How can a small helical protein grip a surface that mixes exposed hydrophobic side chains with serines and many lysines? It must cover the greasy parts while leaving nearby polar groups a partner or access to water. That is the problem posed by this anti-sigma factor antagonist from Halanaerobiales.

Target: MINEPLKISLEANKAVIKFEGEVNFENSNQLKEKVKAELITNEEVDVLIIDLAQVSYLDSSGVGLLLSLFKFMQKRDGSLKVVNPNAKLKRVFDVTKMREIIPVFTDLDKALAES

Starting binder, the first incumbent: NEEDLLDFFFDFLDDGEDFGDGIIEIRLKGGNIKEFFEKNKDKFFKKFKNNPKKYERLKEIFAAIEKSESKEDIDLALAAIAVLFFKAALDKKQ

This is the structural model for those sequences.
Amino acid sequence: MINEPLKISLEANKAVIKFEGEVNFENSNQLKEKVKAELITNEEVDVLIIDLAQVSYLDSSGVGLLLSLFKFMQKRDGSLKVVNPNAKLKRVFDVTKMREIIPVFTDLDKALAES
Amino acid sequence: NEEDLLDFFFDFLDDGEDFGDGIIEIRLKGGNIKEFFEKNKDKFFKKFKNNPKKYERLKEIFAAIEKSESKEDIDLALAAIAVLFFKAALDKKQ
């Protein structure tokens, strides 16, 4: 993840970014900066979707990353959505009450449907 | 030191742009995260003394911290506190 290009799909005003492996203390800041760099060069994007389908683990640093990206999108009058968390990630989101801030979807099509 | 770290964390809440850096900084400089929260408990609760709902939520999180024996559960509590404070900052902008 750290040394790989960010997996991004762009269509109109929407960006889907796939995270893979673990989102943890070792890589969360670099992931944050890579996502922000893509958004800076793609000013038309006002809906960011983080796809967690290939993410096996997410800790407090990962939660912080998602909150930072939410704030970044909010400042540009956009939104952040999260899709496809596994059961472990769903538990993290439930216990922390992250869903009160960031919408979480069970599939990508639902996240893309309405902005 | 721990007081500087707590001030650093709360400053990121007000800044709003790099909120996640506060979590990373606590993990880097906090030493024993459980002890950090227990020593600074009153400062966290002071932030919500006039918000009964968030005060009760914070009580739930701190109760879980006190009972926790695993680093993973303490880390989850750190995330829960971050979300709570982030939500509180969003609510104030209403």

All structures and effects here come from a predictive model rather than measurement, and real binding may differ.

## Mutant 1

Binder Ala79 and Ala80, in helix 5, rest on target Ser60/Val63 and Thr96 respectively; Glu72 has no steady contact. Does E72K/A79H/A80Q retain less affinity than the incumbent?

Prediction: Yes, far less. No reliable pose emerges. Larger side chains may not fit where the alanines sit, though no single substitution can be blamed.

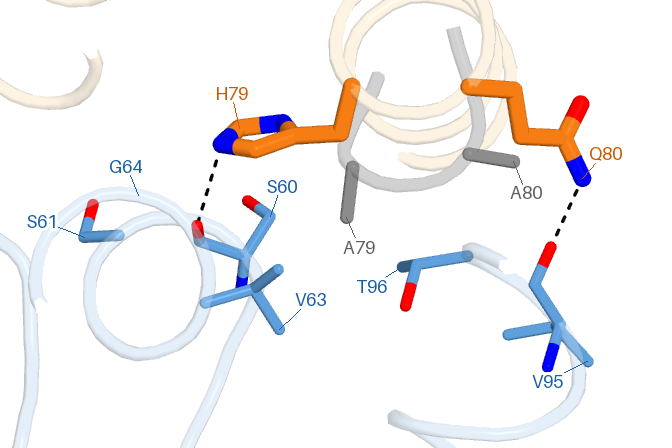
A79H and A80Q near target Ser60, Val63 and Thr96, with old side chains gray, new ones orange and target residues blue. These views use one predicted model apiece and draw its polar contacts as dashes; the text counts only contacts that most of the models share.

## Mutant 2

Binder Gly20, in helix 2, makes a backbone hydrogen bond to target Ser68; Lys53 has no steady contact. What does G20N/K53E do to binding?

Prediction: Neutral. Asn20 adds hydrogen bonds to target Asn29, Lys32 and Ser68, perhaps only repaying the cost of shedding water. The incumbent stays.

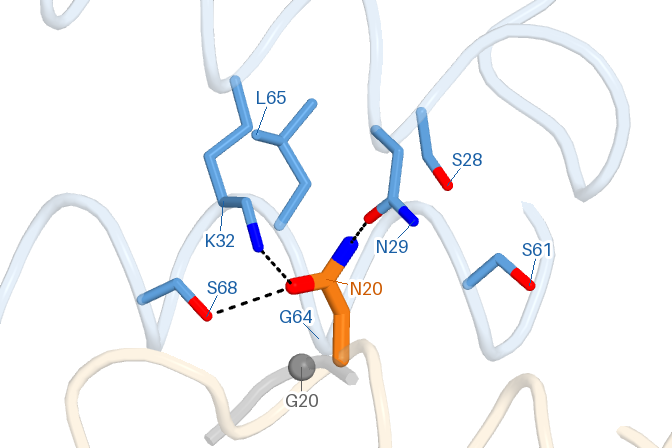
G20N with target Asn29, Lys32 and Ser68.

## Mutant 3

In binder helix 2, Phe19 lies against target Leu67, while Arg27 touches target Phe25, pairs with Asp59 and hydrogen-bonds to Ser61. Binder Lys92 has no steady contact. Would F19V/R27Y/K92R be a stronger or weaker candidate?

Prediction: Stronger, it seems, and it becomes the incumbent. Val19 nestles against target Gly64, Leu67 and Ser68, while Tyr27 keeps only Phe25. Binder Glu17 gains contacts with target Ser68 and Lys71, so the smaller valine may let this region settle closer.

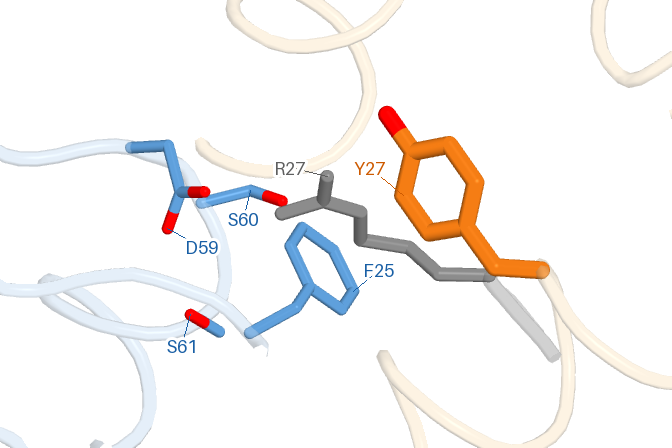
R27Y with target Phe25, Asp59 and Ser61.

## Mutant 4

Binder Leu78 and Ala82, in helix 5, only graze target Ser60 and Leu67 respectively. Does binding get worse or better with L78P/A82S?

Prediction: Much worse, most likely. Both positions remain marginal, but binder Asp75 loses its hydrogen bond to the backbone of target Ser60. Proline, lacking an amide hydrogen, probably distorts the helix.

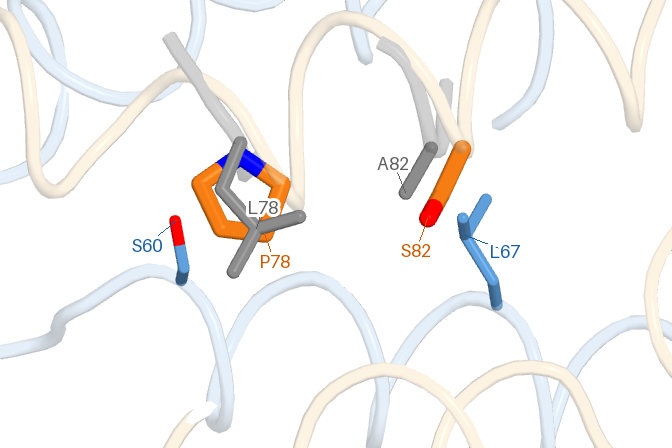
L78P and A82S with target Ser60 and Leu67.

## Mutant 5

Binder Asp75 hydrogen-bonds to the side chain and backbone of target Ser60, which Ala79 also touches. Binder Asp15 skims target Lys71 and Lys75. Does D15S/D75N/A79F retain less affinity?

Prediction: Yes, much less. Asn75 loses those hydrogen bonds, and Phe79 meets target Ser60 and Gly64 but not Val63. The ring may wedge the surfaces apart, or the serine may need a charged acceptor.

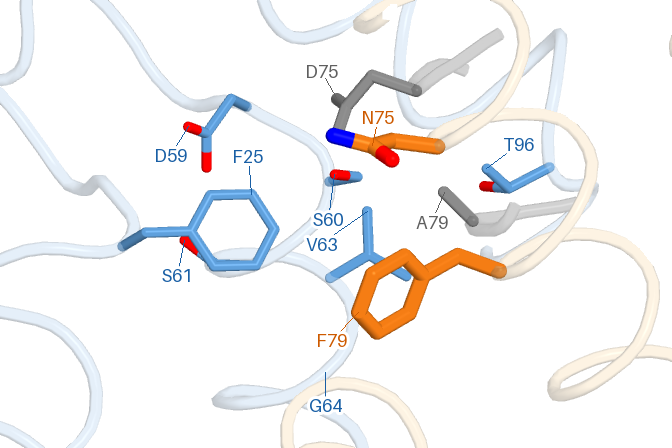
A79F and D75N with target Ser60, Val63 and Gly64.

## Mutant 6

Binder Asp75 holds target Ser60, Ala80 sits on target Thr96, and Lys93 lies near the like charge of target Lys71. What is the effect of D75Y/A80L/K93W on binding?

Prediction: Strongly negative. The model cannot place the binder confidently. Crowding at position 75 or 80 plausibly outweighs any relief of repulsion.

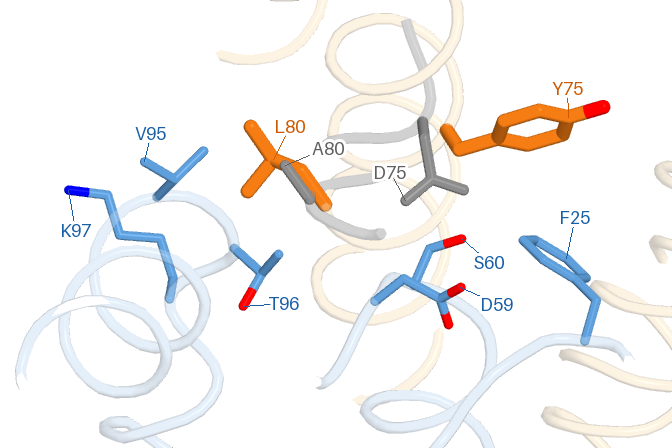
D75Y and A80L with target Ser60 and Thr96.

## Mutant 7

Binder Ile24 touches target Phe25, and Asp75 binds target Ser60. Binder Arg57, in helix 4, hydrogen-bonds to the backbone of target Val95 and lies along Lys97. Is I24A/R57L/D75I a stronger or weaker candidate?

Prediction: Far weaker, it seems. Ala24 and Ile75 touch target Phe25, while Leu57 has no steady partner. Hydrophobic contact apparently cannot replace the lost hydrogen bonds.

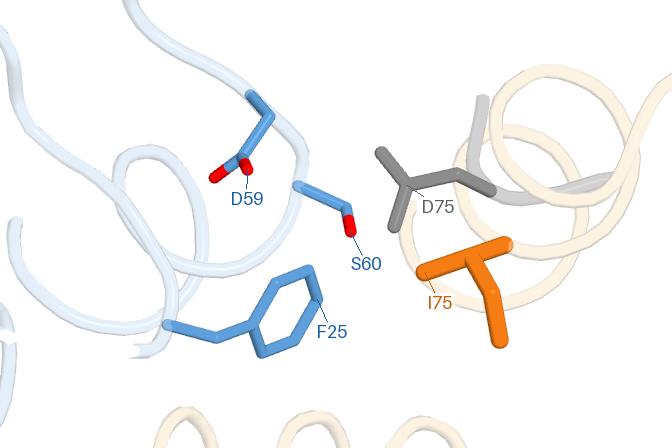
D75I with target Phe25, Asp59 and Ser60.

## Mutant 8

Binder Tyr27 rests on target Phe25, and Arg57 binds the backbone of target Val95 beside positively charged Lys97. Does Y27K/R57E make binding worse or better?

Prediction: Most likely neither, so the incumbent stays. Lys27 forms a salt bridge with target Asp59 and hydrogen-bonds to Ser60 and Ser61; Glu57 pairs with target Lys97. The new salt bridges may merely offset desolvation and the lost Val95 bond.

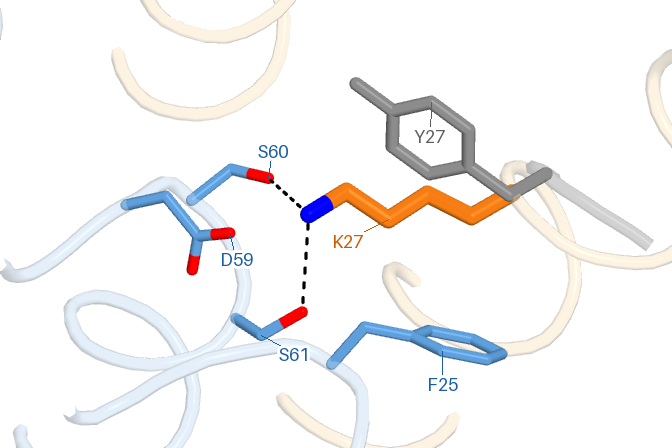
Y27K with target Phe25, Asp59, Ser60 and Ser61.

## Mutant 9

Binder Glu17, in a loop, pairs with target Lys36 and Lys75. Binder Arg57 contacts target Val95 and Lys97, and Ala79 contacts target Ser60 and Val63. Does E17D/R57H/A79D retain less affinity?

Prediction: Yes, far less. The binder docks differently, with Asp17 and His57 disengaged and Asp79 reaching target Ser60 and Lys88. A carboxylate probably fits poorly against Val63, and the shorter acid at 17 may also matter.

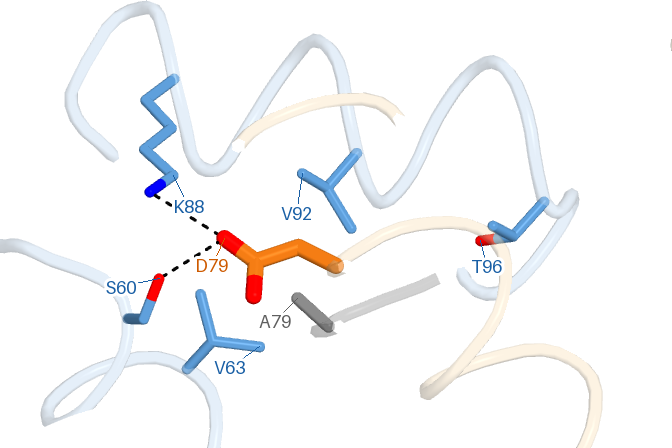
A79D with target Ser60, Val63 and Lys88.

## Mutant 10

Binder Leu90, late in helix 5, touches target Phe70 and Ile101; Leu78 and Ala82 are at the margin of the interface. How does L78F/A82S/L90I affect binding?

Prediction: Neutral, and the incumbent stays. Ile90 keeps only target Phe70, while Phe78 and Ser82 remain marginal. Ser82 seems tolerable, which points to proline as the trouble in mutant 4.

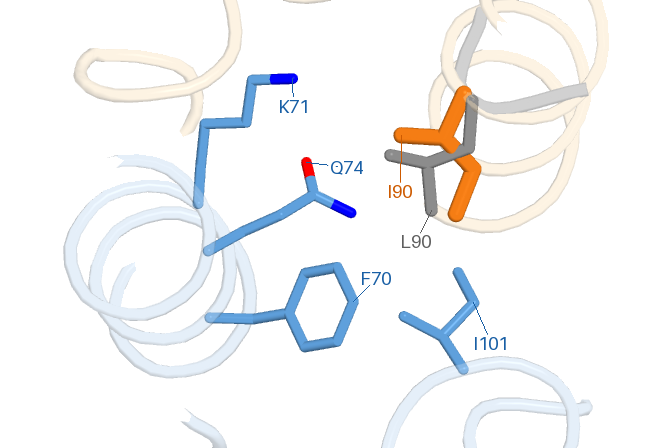
L90I with target Phe70 and Ile101.

## Mutant 11

Binder Asp21, in helix 2, hydrogen-bonds to target Asn29 and pairs with Lys32; binder Leu78 brushes target Ser60. Would D21E/L78F be stronger or weaker?

Prediction: Stronger, it seems, making it the new incumbent. Glu21 keeps the salt bridge and lies against target Asn29, despite nearing Glu33. Phe78 still makes little contact and came with no gain in mutant 10, so the longer acid is the likelier contributor.

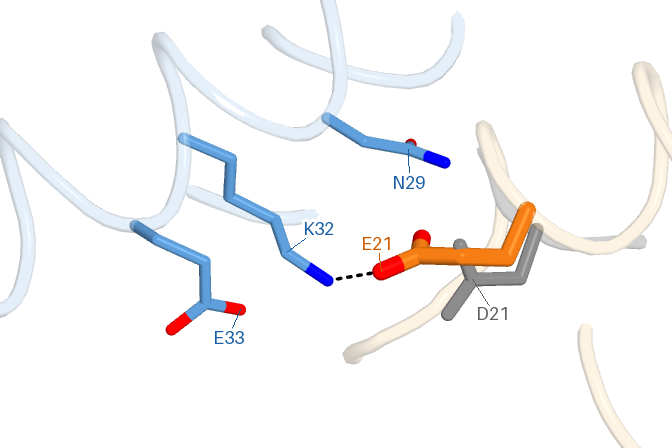
D21E with target Asn29, Lys32 and Glu33.

## Mutant 12

Binder Gly20 now only skims the target around Gly64 and Ser68; binder Phe8 and Lys53 have no steady contacts. Does binding get worse or better with F8E/G20N/K53E?

Prediction: Better, most likely, and this mutant takes over as incumbent. Asn20 hydrogen-bonds to target Ser28 and Lys32 and fits against Gly64 and Leu65. G20N/K53E was neutral earlier, so the gain may depend on F8E or on the substitutions adopted since.

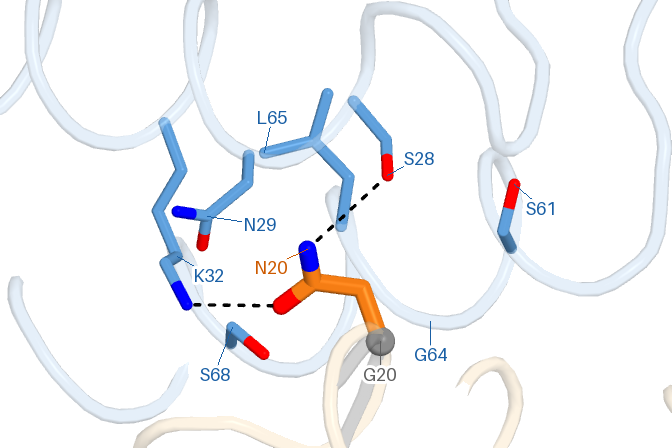
G20N with target Ser28, Lys32, Gly64 and Leu65.

## Mutant 13

Binder Asp75 hydrogen-bonds to target Ser60, Leu76 covers target Val92 and Val95, and Asp73 has no steady contact. Does D73E/D75M/L76M retain less affinity?

Prediction: Yes, it retains less. Met76 spreads over target Asp59, Ser60, Val92 and Thr96, but Met75 hardly reaches the target. Losing the hydrogen bonds to Ser60 is again a likely cost.

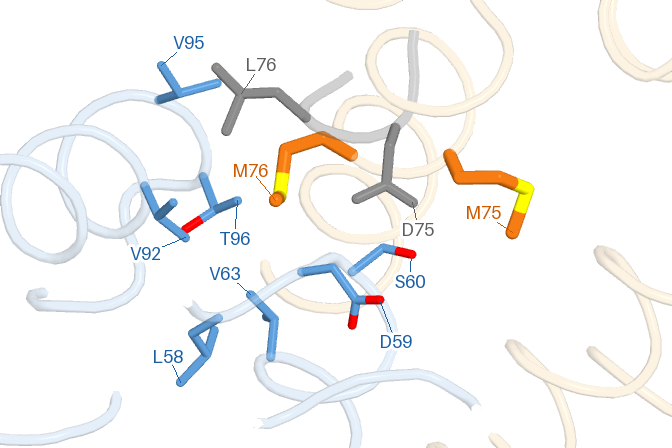
L76M and D75M with target Ser60, Val92, Val95 and Thr96.

## Mutant 14

Binder Asn20 hydrogen-bonds to target Ser28 and Lys32, and Ile24 touches target Phe25. What is the effect of N20D/I24K on binding?

Prediction: Neutral, leaving the incumbent in place. Asp20 pairs with target Lys32 and hydrogen-bonds to Ser68, apparently a fair exchange. Lys24 still touches Phe25, presumably through its hydrocarbon stem.

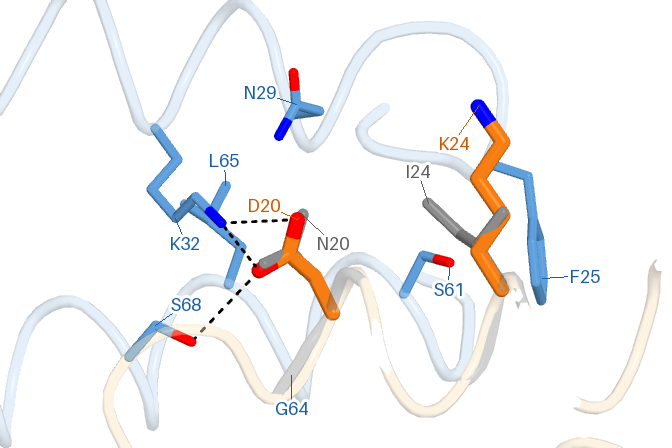
N20D and I24K with target Phe25, Lys32 and Ser68.

## Mutant 15

Binder Gly16, in a loop, grazes target Leu67, Ser68 and Lys71. Binder Asn20 binds target Ser28 and Lys32, and Arg57 contacts target Val95 and Lys97. Is G16D/N20E/R57Y a stronger or weaker candidate?

Prediction: Weaker, it seems. Glu20 pairs with target Lys32, Tyr57 preserves the arginine's contacts, and Asp16 only brushes target Lys71. These contacts do not explain the loss; the loop may need glycine's flexibility.

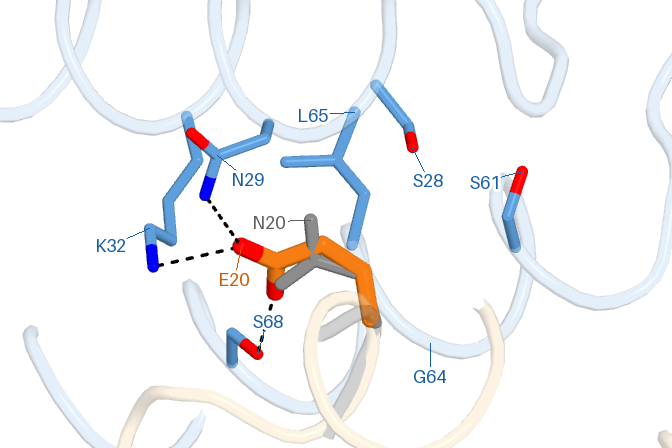
N20E with target Asn29, Lys32 and Ser68.

## Mutant 16

Binder Asn20 lies against target Lys32, Gly64 and Leu65, and Arg57 against target Val95 and Lys97; Ile26 has no steady contact. Does N20D/I26V/R57E make binding worse or better?

Prediction: Much worse, most likely. Glu57 pairs with target Lys97, but Asp20 disengages and binder Asp18 loses target Lys32. N20D and R57E each appeared in a neutral mutant, so their combination, or weakened internal packing from I26V, may be responsible.

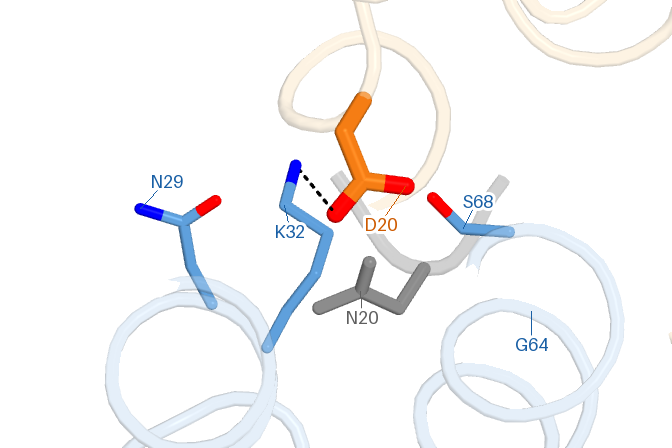
N20D with target Asn29, Lys32, Gly64 and Ser68, the old binder laid onto the new pose.

## What this target wants

The best design is mutant 12, which carries F8E/F19V/G20N/D21E/R27Y/K53E/L78F/K92R. It is predicted to bind far better than the start, with a confidently modelled interface.

Final binder: NEEDLLDEFFDFLDDGEDVNEGIIEIYLKGGNIKEFFEKNKDKFFKKFKNNPEKYERLKEIFAAIEKSESKEDIDLAFAAIAVLFFKAALDRKQ

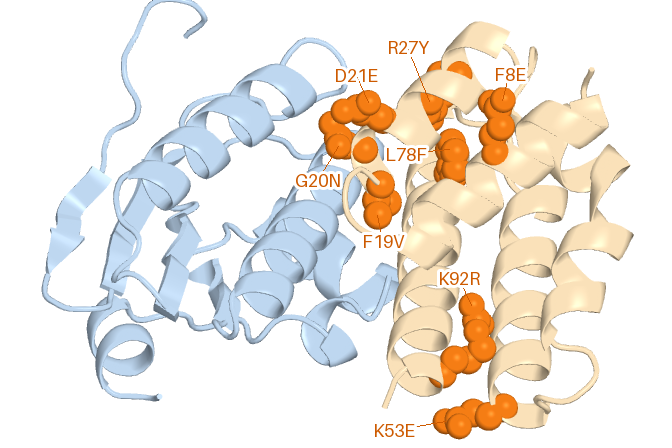
The final complex, with the target pale blue, the binder pale orange and side chains that differ from the start as orange spheres.

Along binder helix 5, the predictions favor aspartate at 75 for hydrogen bonds to target Ser60, and alanines at 79 and 80 against target Val63 and Thr96. Every mutant altering these positions fares worse, though always with other substitutions present. Hydrophobic Leu76, Val83, Phe86 and Leu90 cover the target's Val92, Val95, Thr96, Leu67, Phe70 and Ile101.

Around binder helix 2, the predictions favor a compact valine at 19 against target Leu67, asparagine or possibly aspartate at 20, and acids at 17, 18 and 21 facing target Lys75 and Lys32. Binder positions 24, 27 and 57 appear more flexible in what they accept.

The predictions argue against proline within helix 5, bulk or charge at its close-fitting alanines, and giving up the hydrogen bonds to target Ser60. Extra salt bridges alone are not enough to improve predicted binding.